The target was a DUF7684 domain-containing protein from Pseudomonadota.

Target sequence: MNYIQVKEQEALPSIEHLYPFKCLVIISENVSQVRQDEISMWLVKSGCVVMCAWGISCSSWDDSVDYACIEMFNYNQPPPERFVLTTWHENESLDEAMFFLKHLISHPEHNLENIILLHISSKNQSKEIIAKFENA

Starting nanobody, numbered sequentially along the chain: EVKLVESGGGLVQPGGSLRLSCAASGSKYKFLTMGWYRQTPGKQRDLVADIFIWGYTDYGDSVKGRFTISRDNTKNTVYLQMNSLKPEDTAVYYCYGTDLLGVEYWGQGTQVTVSS

Predicted complex (target, then binder):
Amino acid sequence: MNYIQVKEQEALPSIEHLYPFKCLVIISENVSQVRQDEISMWLVKSGCVVMCAWGISCSSWDDSVDYACIEMFNYNQPPPERFVLTTWHENESLDEAMFFLKHLISHPEHNLENIILLHISSKNQSKEIIAKFENA
Amino acid sequence: EVKLVESGGGLVQPGGSLRLSCAASGSKYKFLTMGWYRQTPGKQRDLVADIFIWGYTDYGDSVKGRFTISRDNTKNTVYLQMNSLKPEDTAVYYCYGTDLLGVEYWGQGTQVTVSS
């Protein structure tokens, strides 16, 4: 399990070595639409195959990752192993979203062991978030 | 509560066309597979067509070239365009879907009758 904090203007780290992975995007702050699209494309290009969104405007993050997947394959049918499953967790606690990612969702083409907790925030809360995820 | 709701069935003459629709209401999640089965009295349900979330389609042999399945993933809705209908296509058509948790759902069925 990997905690990654991302905010409006920093470089996105190299994570392609974690392919295939599932990701919980924890949106604690808004970023610009351009940044959201950039993060979404970075996730898909890096090998994300499941993305669950929780927090501020989480349904829009579901949409931007879906669109990134479509764009990456130039509007062609993606191979099943590269298709990105997305969910958003409106009206749920963070604990419920973590439980869903950890225990409930799977990808039909992968046995996913690599997990990213992507925190969209200007504040690092890795200790609290990792502890919450481990107890989910 | 998740429900699959079919529409578009009815009575049509041989050679005619119908378009079936099925929408999933109450679902939090996109469906991995959506499709249609049909059943005549005394027989098992037969696959008509299904479509996977990534776009792959499968058709029963008796409908290939005449029926076209499509889906709108944003609405959890599947469509079946039925052309060149034959009396043998007369059946109850059941909407079917499997959500991304692997749970299967079935509609109540809609009657299609092909008769002169």
């Amino acid at each position: 399990m990997n905690y990654i904090q991302v905010k409006e203007q920093e470089a996105l780290p190299s994570i392609e070595h974690l392919y295939p992975f599932k990701c919980l995007v924890i949106i604690s702050e808004n970023v610009s639409q351009v940044r959201q699209d950039e993060i979404s494309m970075w996730l898909v290009k890096s090998g994300c195959v499941v993305m669950c969104a929780w927090g501020i405007s989480c349904s829009s993050w579901d949409d931007s990752v879906d669109y990134a997947c479509i764009e990456m394959f130039n509007y062609n049918q993606p191979p099943p192993e590269r298709f990105v499953l997305t969910t958003w967790h409106e009206n749920e606690s963070l604990d419920e979203a973590m439980f869903f990612l950890k225990h409930l969702i799977s990808h039909p083409e992968h046995n996913l062991e690599n997990i990213i907790l992507l925190h969209i925030s200007s504040k690092n809360q890795s200790k609290e978030i990792i502890a919450k995820f481990e107890n989910a | 509560e998740v429900k699959l709701v079919e529409s578009g069935g009815g009575l049509v003459q041989p050679g005619g066309s119908l378009r079936l629709s099925c929408a999933a209401s109450g679902s939090k999640y996109k469906f991995l597979t959506m499709g249609w089965y049909r059943q005549t009295p005394g027989k098992q349900r037969d696959l008509v067509a299904d479509i996977f979330i990534w776009g792959y389609t499968d058709y029963g042999d008796s409908v290939k070239g005449r029926f076209t399945i499509s889906r709108d993933n944003t609405k959890n809705t599947v469509y079946l365009q039925m052309n060149s209908l034959k009396p043998e296509d007369t059946a109850v058509y059941y909407c079917y879907g499997t959500d991304l948790l692997g749970v299967e759902y079935w509609g109540q069925g809609t009657q299609v009758t092909v008769s002169s």

All structures were modelled, and every statement about binding is a prediction drawn from them rather than a measurement.

## Design 1

The replacement Y29->V caused a large predicted loss of binding relative to the starting nanobody. In CDR1, Y29 had rested against the target's helical residue F100, whereas the variant could not be placed reliably on the target. Valine is hydrophobic, but was probably too short to stand in for an aromatic ring.

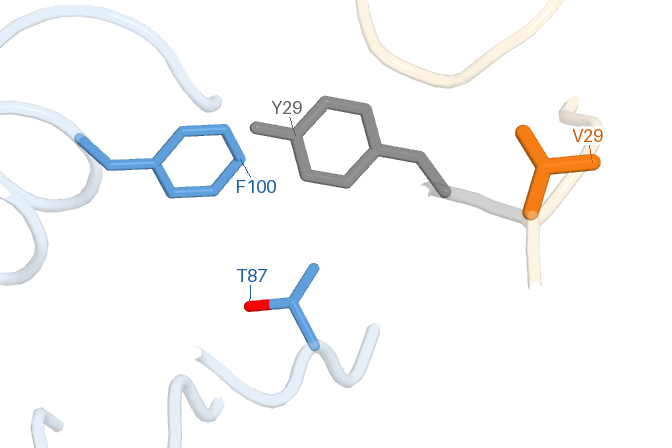
Y29->V near target T87 and F100, with the old side chain in gray, the new one in orange and target residues in blue. Throughout, dashed lines are the polar contacts of just the one model drawn; the description keeps to bonds found in a majority of the models.

## Design 2

Predicted binding was greatly reduced by I53->N. This CDR2 isoleucine had lain against the target's strand residues F83 and L85, and no convincing complex formed without it. A polar amide was presumably ill suited to side chains that offered it no hydrogen bonds.

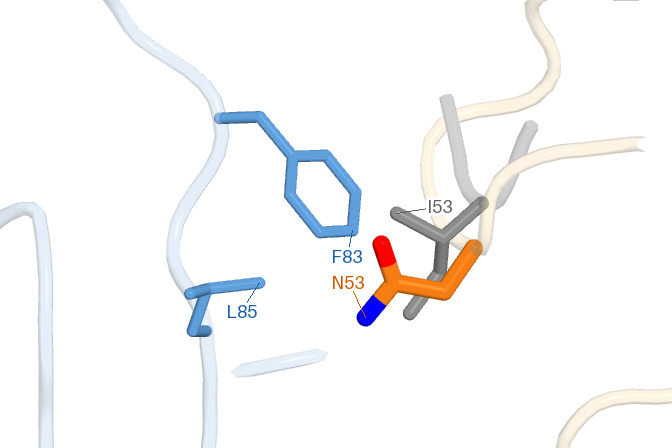
I53->N beside target F83 and L85.

## Design 3

With K30->N, predicted binding fell sharply. K30 in CDR1 had formed salt bridges with target D62 and D66 and a hydrogen bond with T86. The variant had no dependable binding mode, plausibly because asparagine lacks both the charge and the reach of lysine.

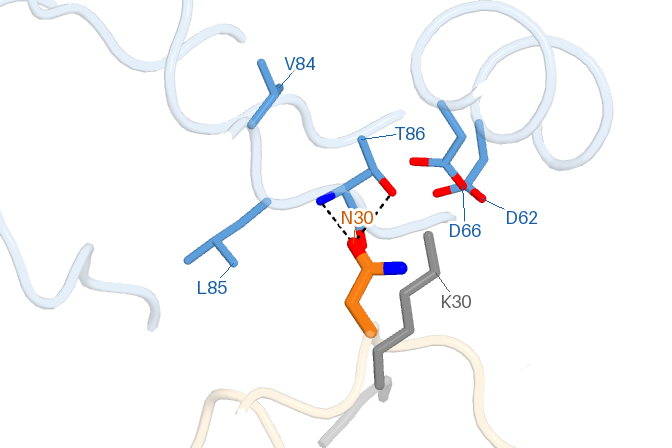
K30->N with target D62, D66, V84, L85 and T86.

## Design 4

The combination Y29->W/L100->R/L101->S gave a large predicted loss. Binder Y29 and the CDR3 residue L101 had both contacted target F100, with L101 also reaching L104, while binder L100 only grazed T87, I105 and S106. Enlarging the ring while making both leucines polar may have spoiled this hydrophobic fit, but the new complex was too uncertain to show how.

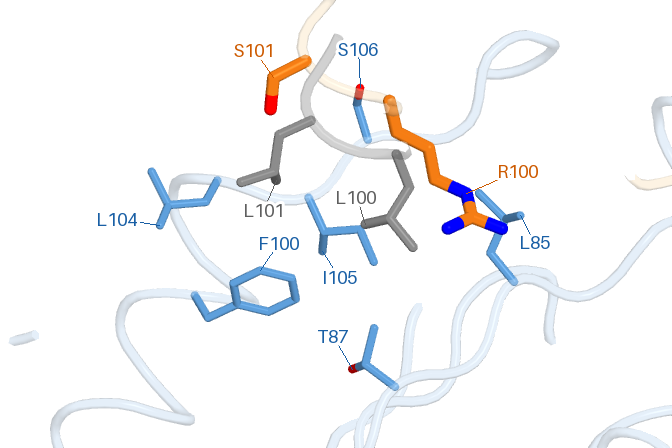
L100->R/L101->S laid onto the earlier pose, near target T87, F100, L104, I105 and S106.

## Design 5

Y29->V/I53->M/W54->A strongly reduced predicted binding. Binder W54 had nestled among target P80, F83 and P108, sharing F83 with its neighbour I53, and alanine offered little of the indole's broad surface. No reliable arrangement emerged, although Y29->V had been damaging alone, so the cost of the CDR2 replacements remained unknown.

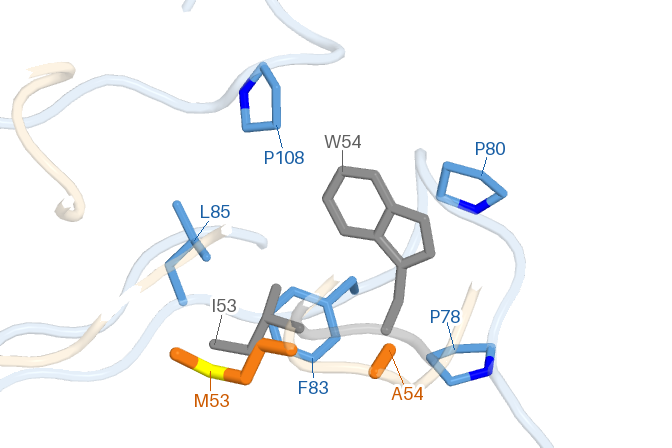
I53->M/W54->A among target P78, P80, F83, L85 and P108.

## Design 6

A large predicted loss followed Y29->F/I53->Q/G55->S. Phenylalanine preserved a ring for target F100, and binder G55 had only brushed target Q77, but glutamine put an amide where isoleucine had met F83 and L85. That resemblance to design 2 made I53->Q a plausible contributor, though it was not isolated and the variant's contacts were unresolved.

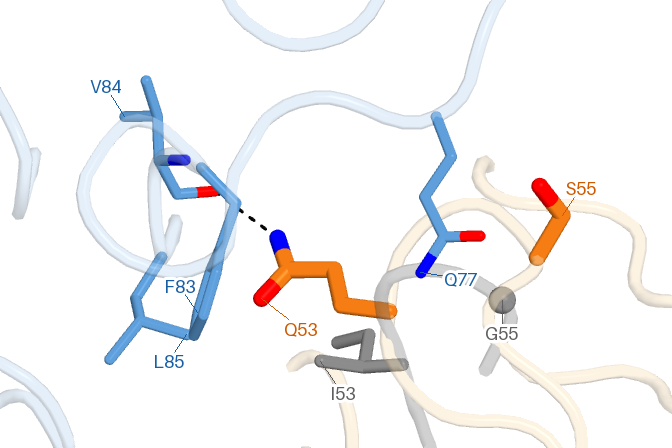
I53->Q/G55->S near target Q77, F83, V84 and L85.

## Design 7

K30->H left predicted binding far below that of the running best, still the starting nanobody. The model found no trustworthy placement for it. Histidine is shorter than lysine and mostly uncharged at neutral pH, so it probably could not sustain the salt bridges to target D62 and D66.

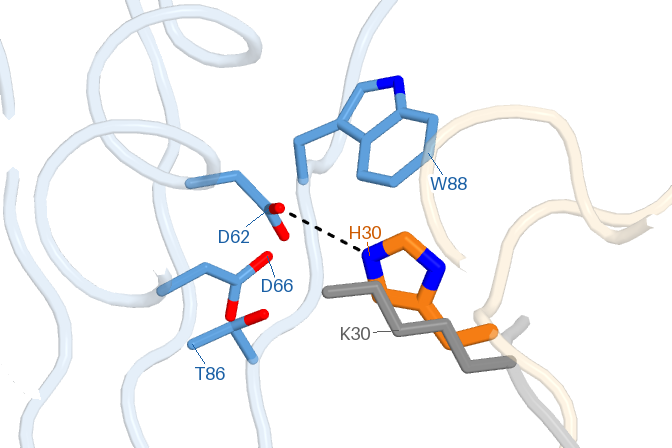
K30->H with target D62, D66, T86 and W88.

## Design 8

The predicted loss from K30->G was large. Glycine removed the whole side chain that had engaged target D62, D66 and T86, and the complex became ill defined. Added loop flexibility may have mattered, but the missing ammonium group was the simplest explanation shared with asparagine and histidine.

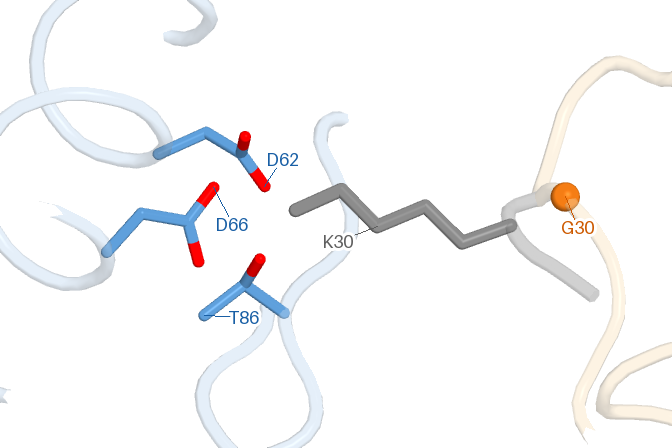
K30->G opposite target D62, D66 and T86.

## Design 9

Predicted binding was much reduced by K28->P/W54->L/L101->T. Proline removed the charge that had paired with target E92, leucine offered less surface to P80, F83 and P108, and threonine was a smaller, more polar partner for F100 and L104. With all three CDRs altered and no credible complex, these effects could not be separated.

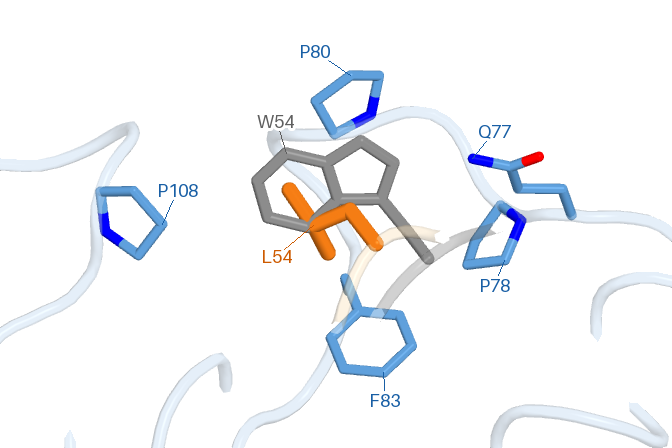
W54->L near target Q77, P78, P80, F83 and P108.

## Design 10

M34->L/F52->A/T98->I improved predicted binding, and this design became the running best. The positions lay in CDR1, CDR2 and CDR3 respectively, and none touched the target consistently before or after, so the contacts did not explain the gain. An indirect effect on loop shape was possible. All three replacements were carried forward.

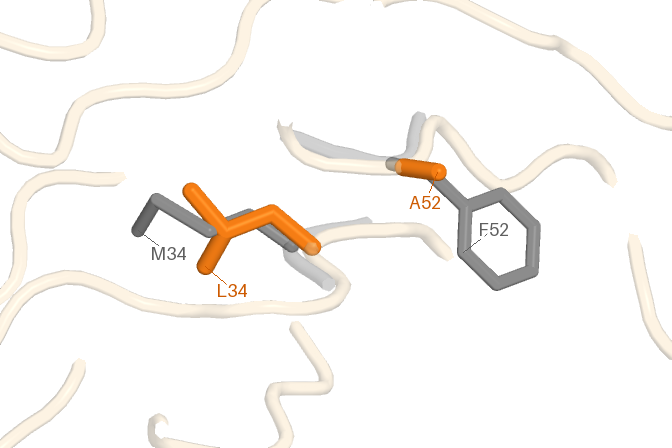
M34->L/F52->A, with no target residue close enough to be drawn.

## Design 11

Against the new running best, K28->R/Y29->K/G55->L produced a predicted loss. Binder R28 lay against target W88 in place of the salt bridge to E92, and K29 made no lasting contact where tyrosine had met F100. Binder L100 also lost its packing against target I105.

There were new hydrogen bonds, a backbone one between binder L55 and target Q77 and another from binder K30 to the backbone of target T86. These apparently did not compensate for the contacts given up.

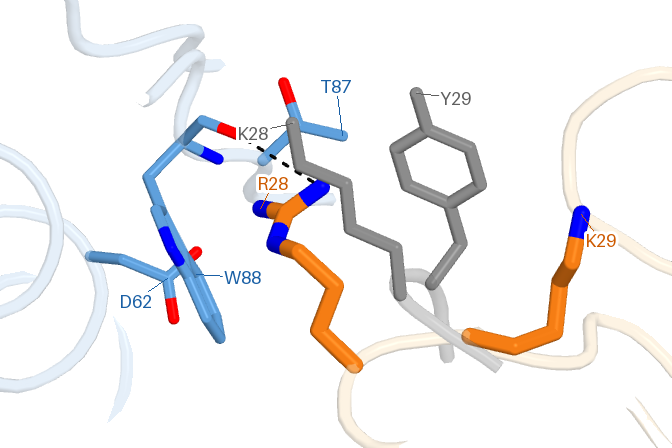
K28->R/Y29->K near target D62, T87 and W88, with the old binder laid onto the new pose.

## Design 12

Y29->V/K30->T/W54->M brought a steep predicted loss. It removed the ring facing target F100, the charge facing D62 and D66, and the indole facing P80, F83 and P108. The binder no longer settled into a clear position, and any of the three replacements might have been responsible.

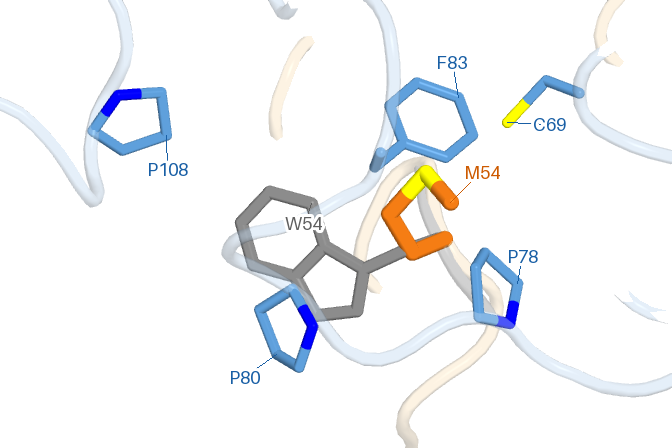
W54->M laid onto the earlier pose, among target C69, P78, P80, F83 and P108.

## Design 13

On its own, W54->L greatly reduced predicted binding and left the binding mode undetermined. Hydrophobic character alone therefore seemed insufficient at this position. Target P80, F83 and P108 all present rings, which probably pack better against a broad, flat indole than against a small branched side chain.

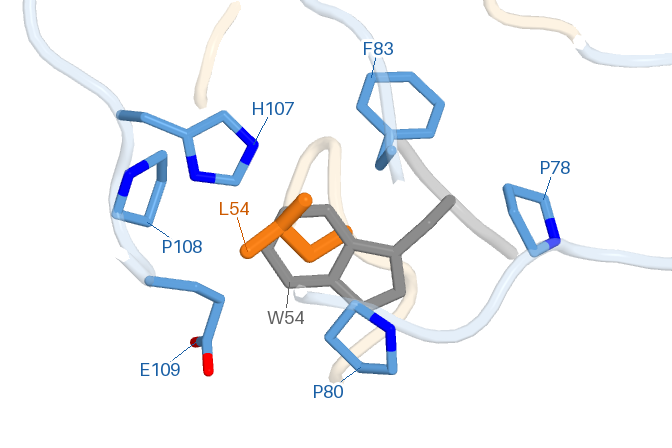
W54->L with nearby target residues, including P80, F83 and P108.

## Design 14

For Y29->G/L32->P/L101->F, the predicted loss was large. Binder L32 in CDR1 had contacted target L85, while Y29 and L101 had shared target F100. Deleting one ring, constraining the backbone with proline and adding bulk beside target L104 could each have harmed the fit, and the uncertain model did not distinguish among them.

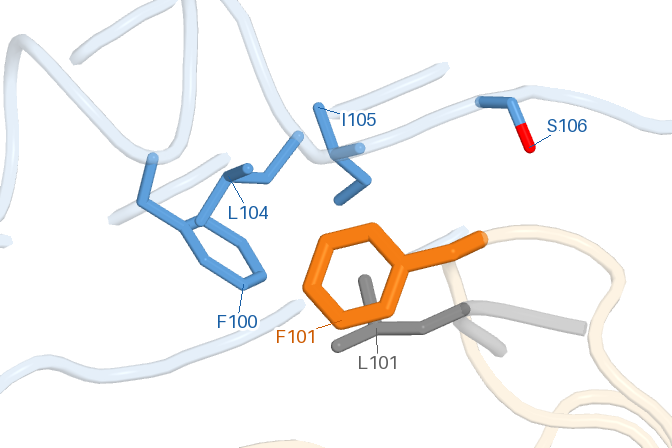
L101->F beside target F100, L104, I105 and S106.

## Design 15

Predicted binding dropped heavily with K30->R/G55->F/L101->N. Arginine kept a positive charge for target D62 and D66 but changed its shape, phenylalanine added bulk near Q77, and asparagine offered a polar group to F100 and L104. No dependable complex resulted, and whether arginine alone would have been tolerated remained open.

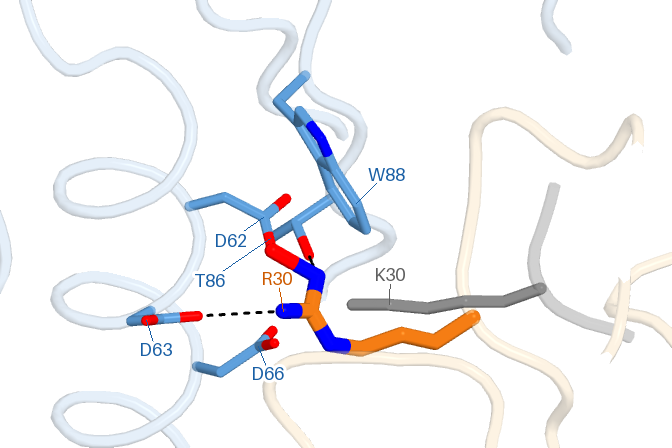
K30->R with target D62, D63, D66, T86 and W88.

## Design 16

Y56->S yielded a predicted gain and was carried forward in the running best. The CDR2 tyrosine had leaned on target Q77 and P80, whereas serine formed a hydrogen bond with Q77. A small hydroxyl side chain may have suited this target loop better, pairing with the glutamine without a bulky ring to accommodate.

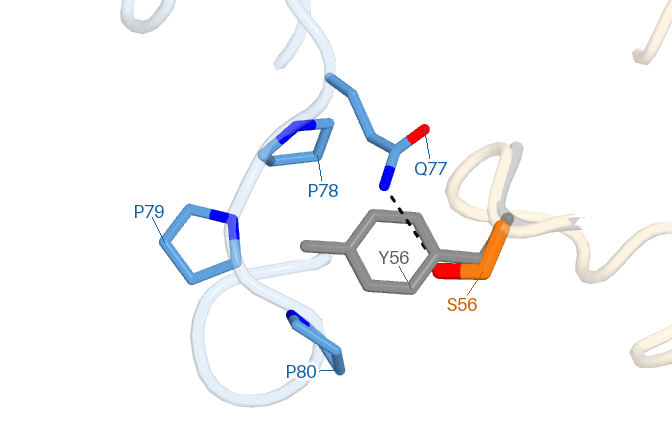
Y56->S beside target Q77, P78, P79 and P80.

## Design 17

K28->D/G55->L/L101->Y reduced predicted binding by a wide margin. In the running best, binder K28 and G55 only skimmed target E92 and Q77, whereas L101 sat against F100 and L104. Aspartate may have repelled E92 and tyrosine may have crowded the leucine's site, but the variant's placement was too doubtful to confirm either.

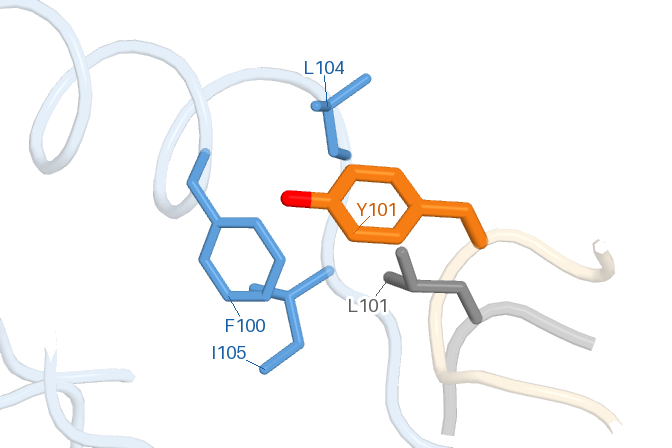
L101->Y near target F100, L104 and I105.

## Design 18

The single replacement L101->H led to a large predicted loss. The leucine's contacts with target F100 and L104 gave way to a poorly defined complex. This suggested that the target's helix favored an aliphatic partner over a polar ring, consistent with the losses in every combination that had altered L101.

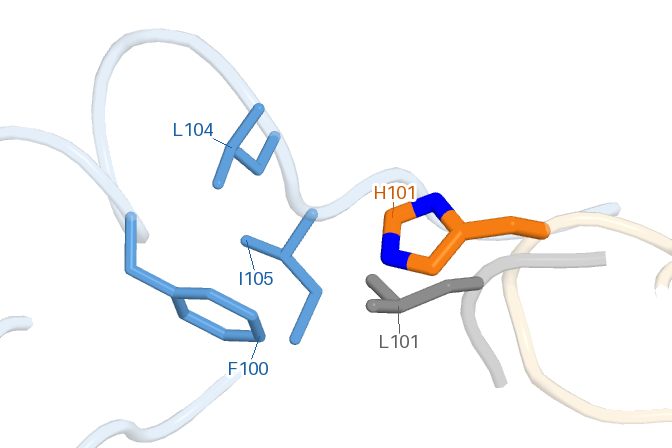
L101->H near target F100, L104 and I105.

## The resulting interface

The best design overall was design 16, which carried M34->L/F52->A/Y56->S/T98->I. Its predicted binding was greatly improved over the start, and its interface was modelled with moderate confidence.

Final sequence: EVKLVESGGGLVQPGGSLRLSCAASGSKYKFLTLGWYRQTPGKQRDLVADIAIWGSTDYGDSVKGRFTISRDNTKNTVYLQMNSLKPEDTAVYYCYGIDLLGVEYWGQGTQVTVSS

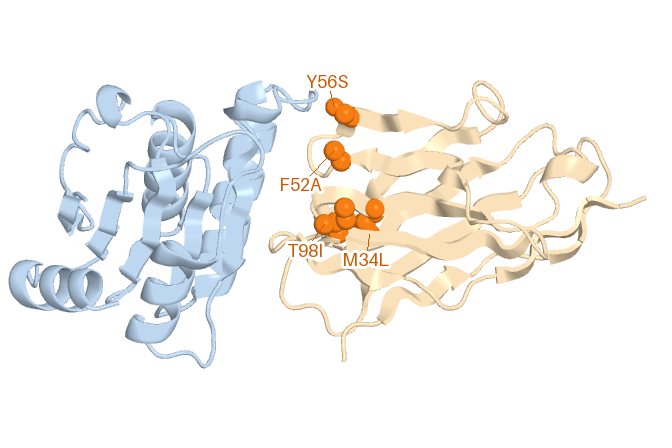
The final complex, with the target in pale blue, the binder in pale orange and side chains that differ from the start as orange spheres.

The predictions favored a largely hydrophobic interface with one charged anchor, binder K30, which engaged target D62, D66 and T86. Around it, they favored an aromatic Y29 against target F100, a broad W54 against P80, F83 and P108, and aliphatic side chains at I53, against F83 and L85, and at L101, against F100 and L104. Single replacements supported each of these five preferences. Binder L32, on target L85 and P108, and binder L100, on T87 and I105, completed the surface but were only altered in combinations.

Predicted gains came from a small hydrogen-bonding residue at binder position 56, facing target Q77, and from a joint change at positions 34, 52 and 98, which had no steady target contact. The predictions argued against removing the charge at position 30, shrinking the aromatic residues at 29 and 54, or placing polar side chains at 53 and 101.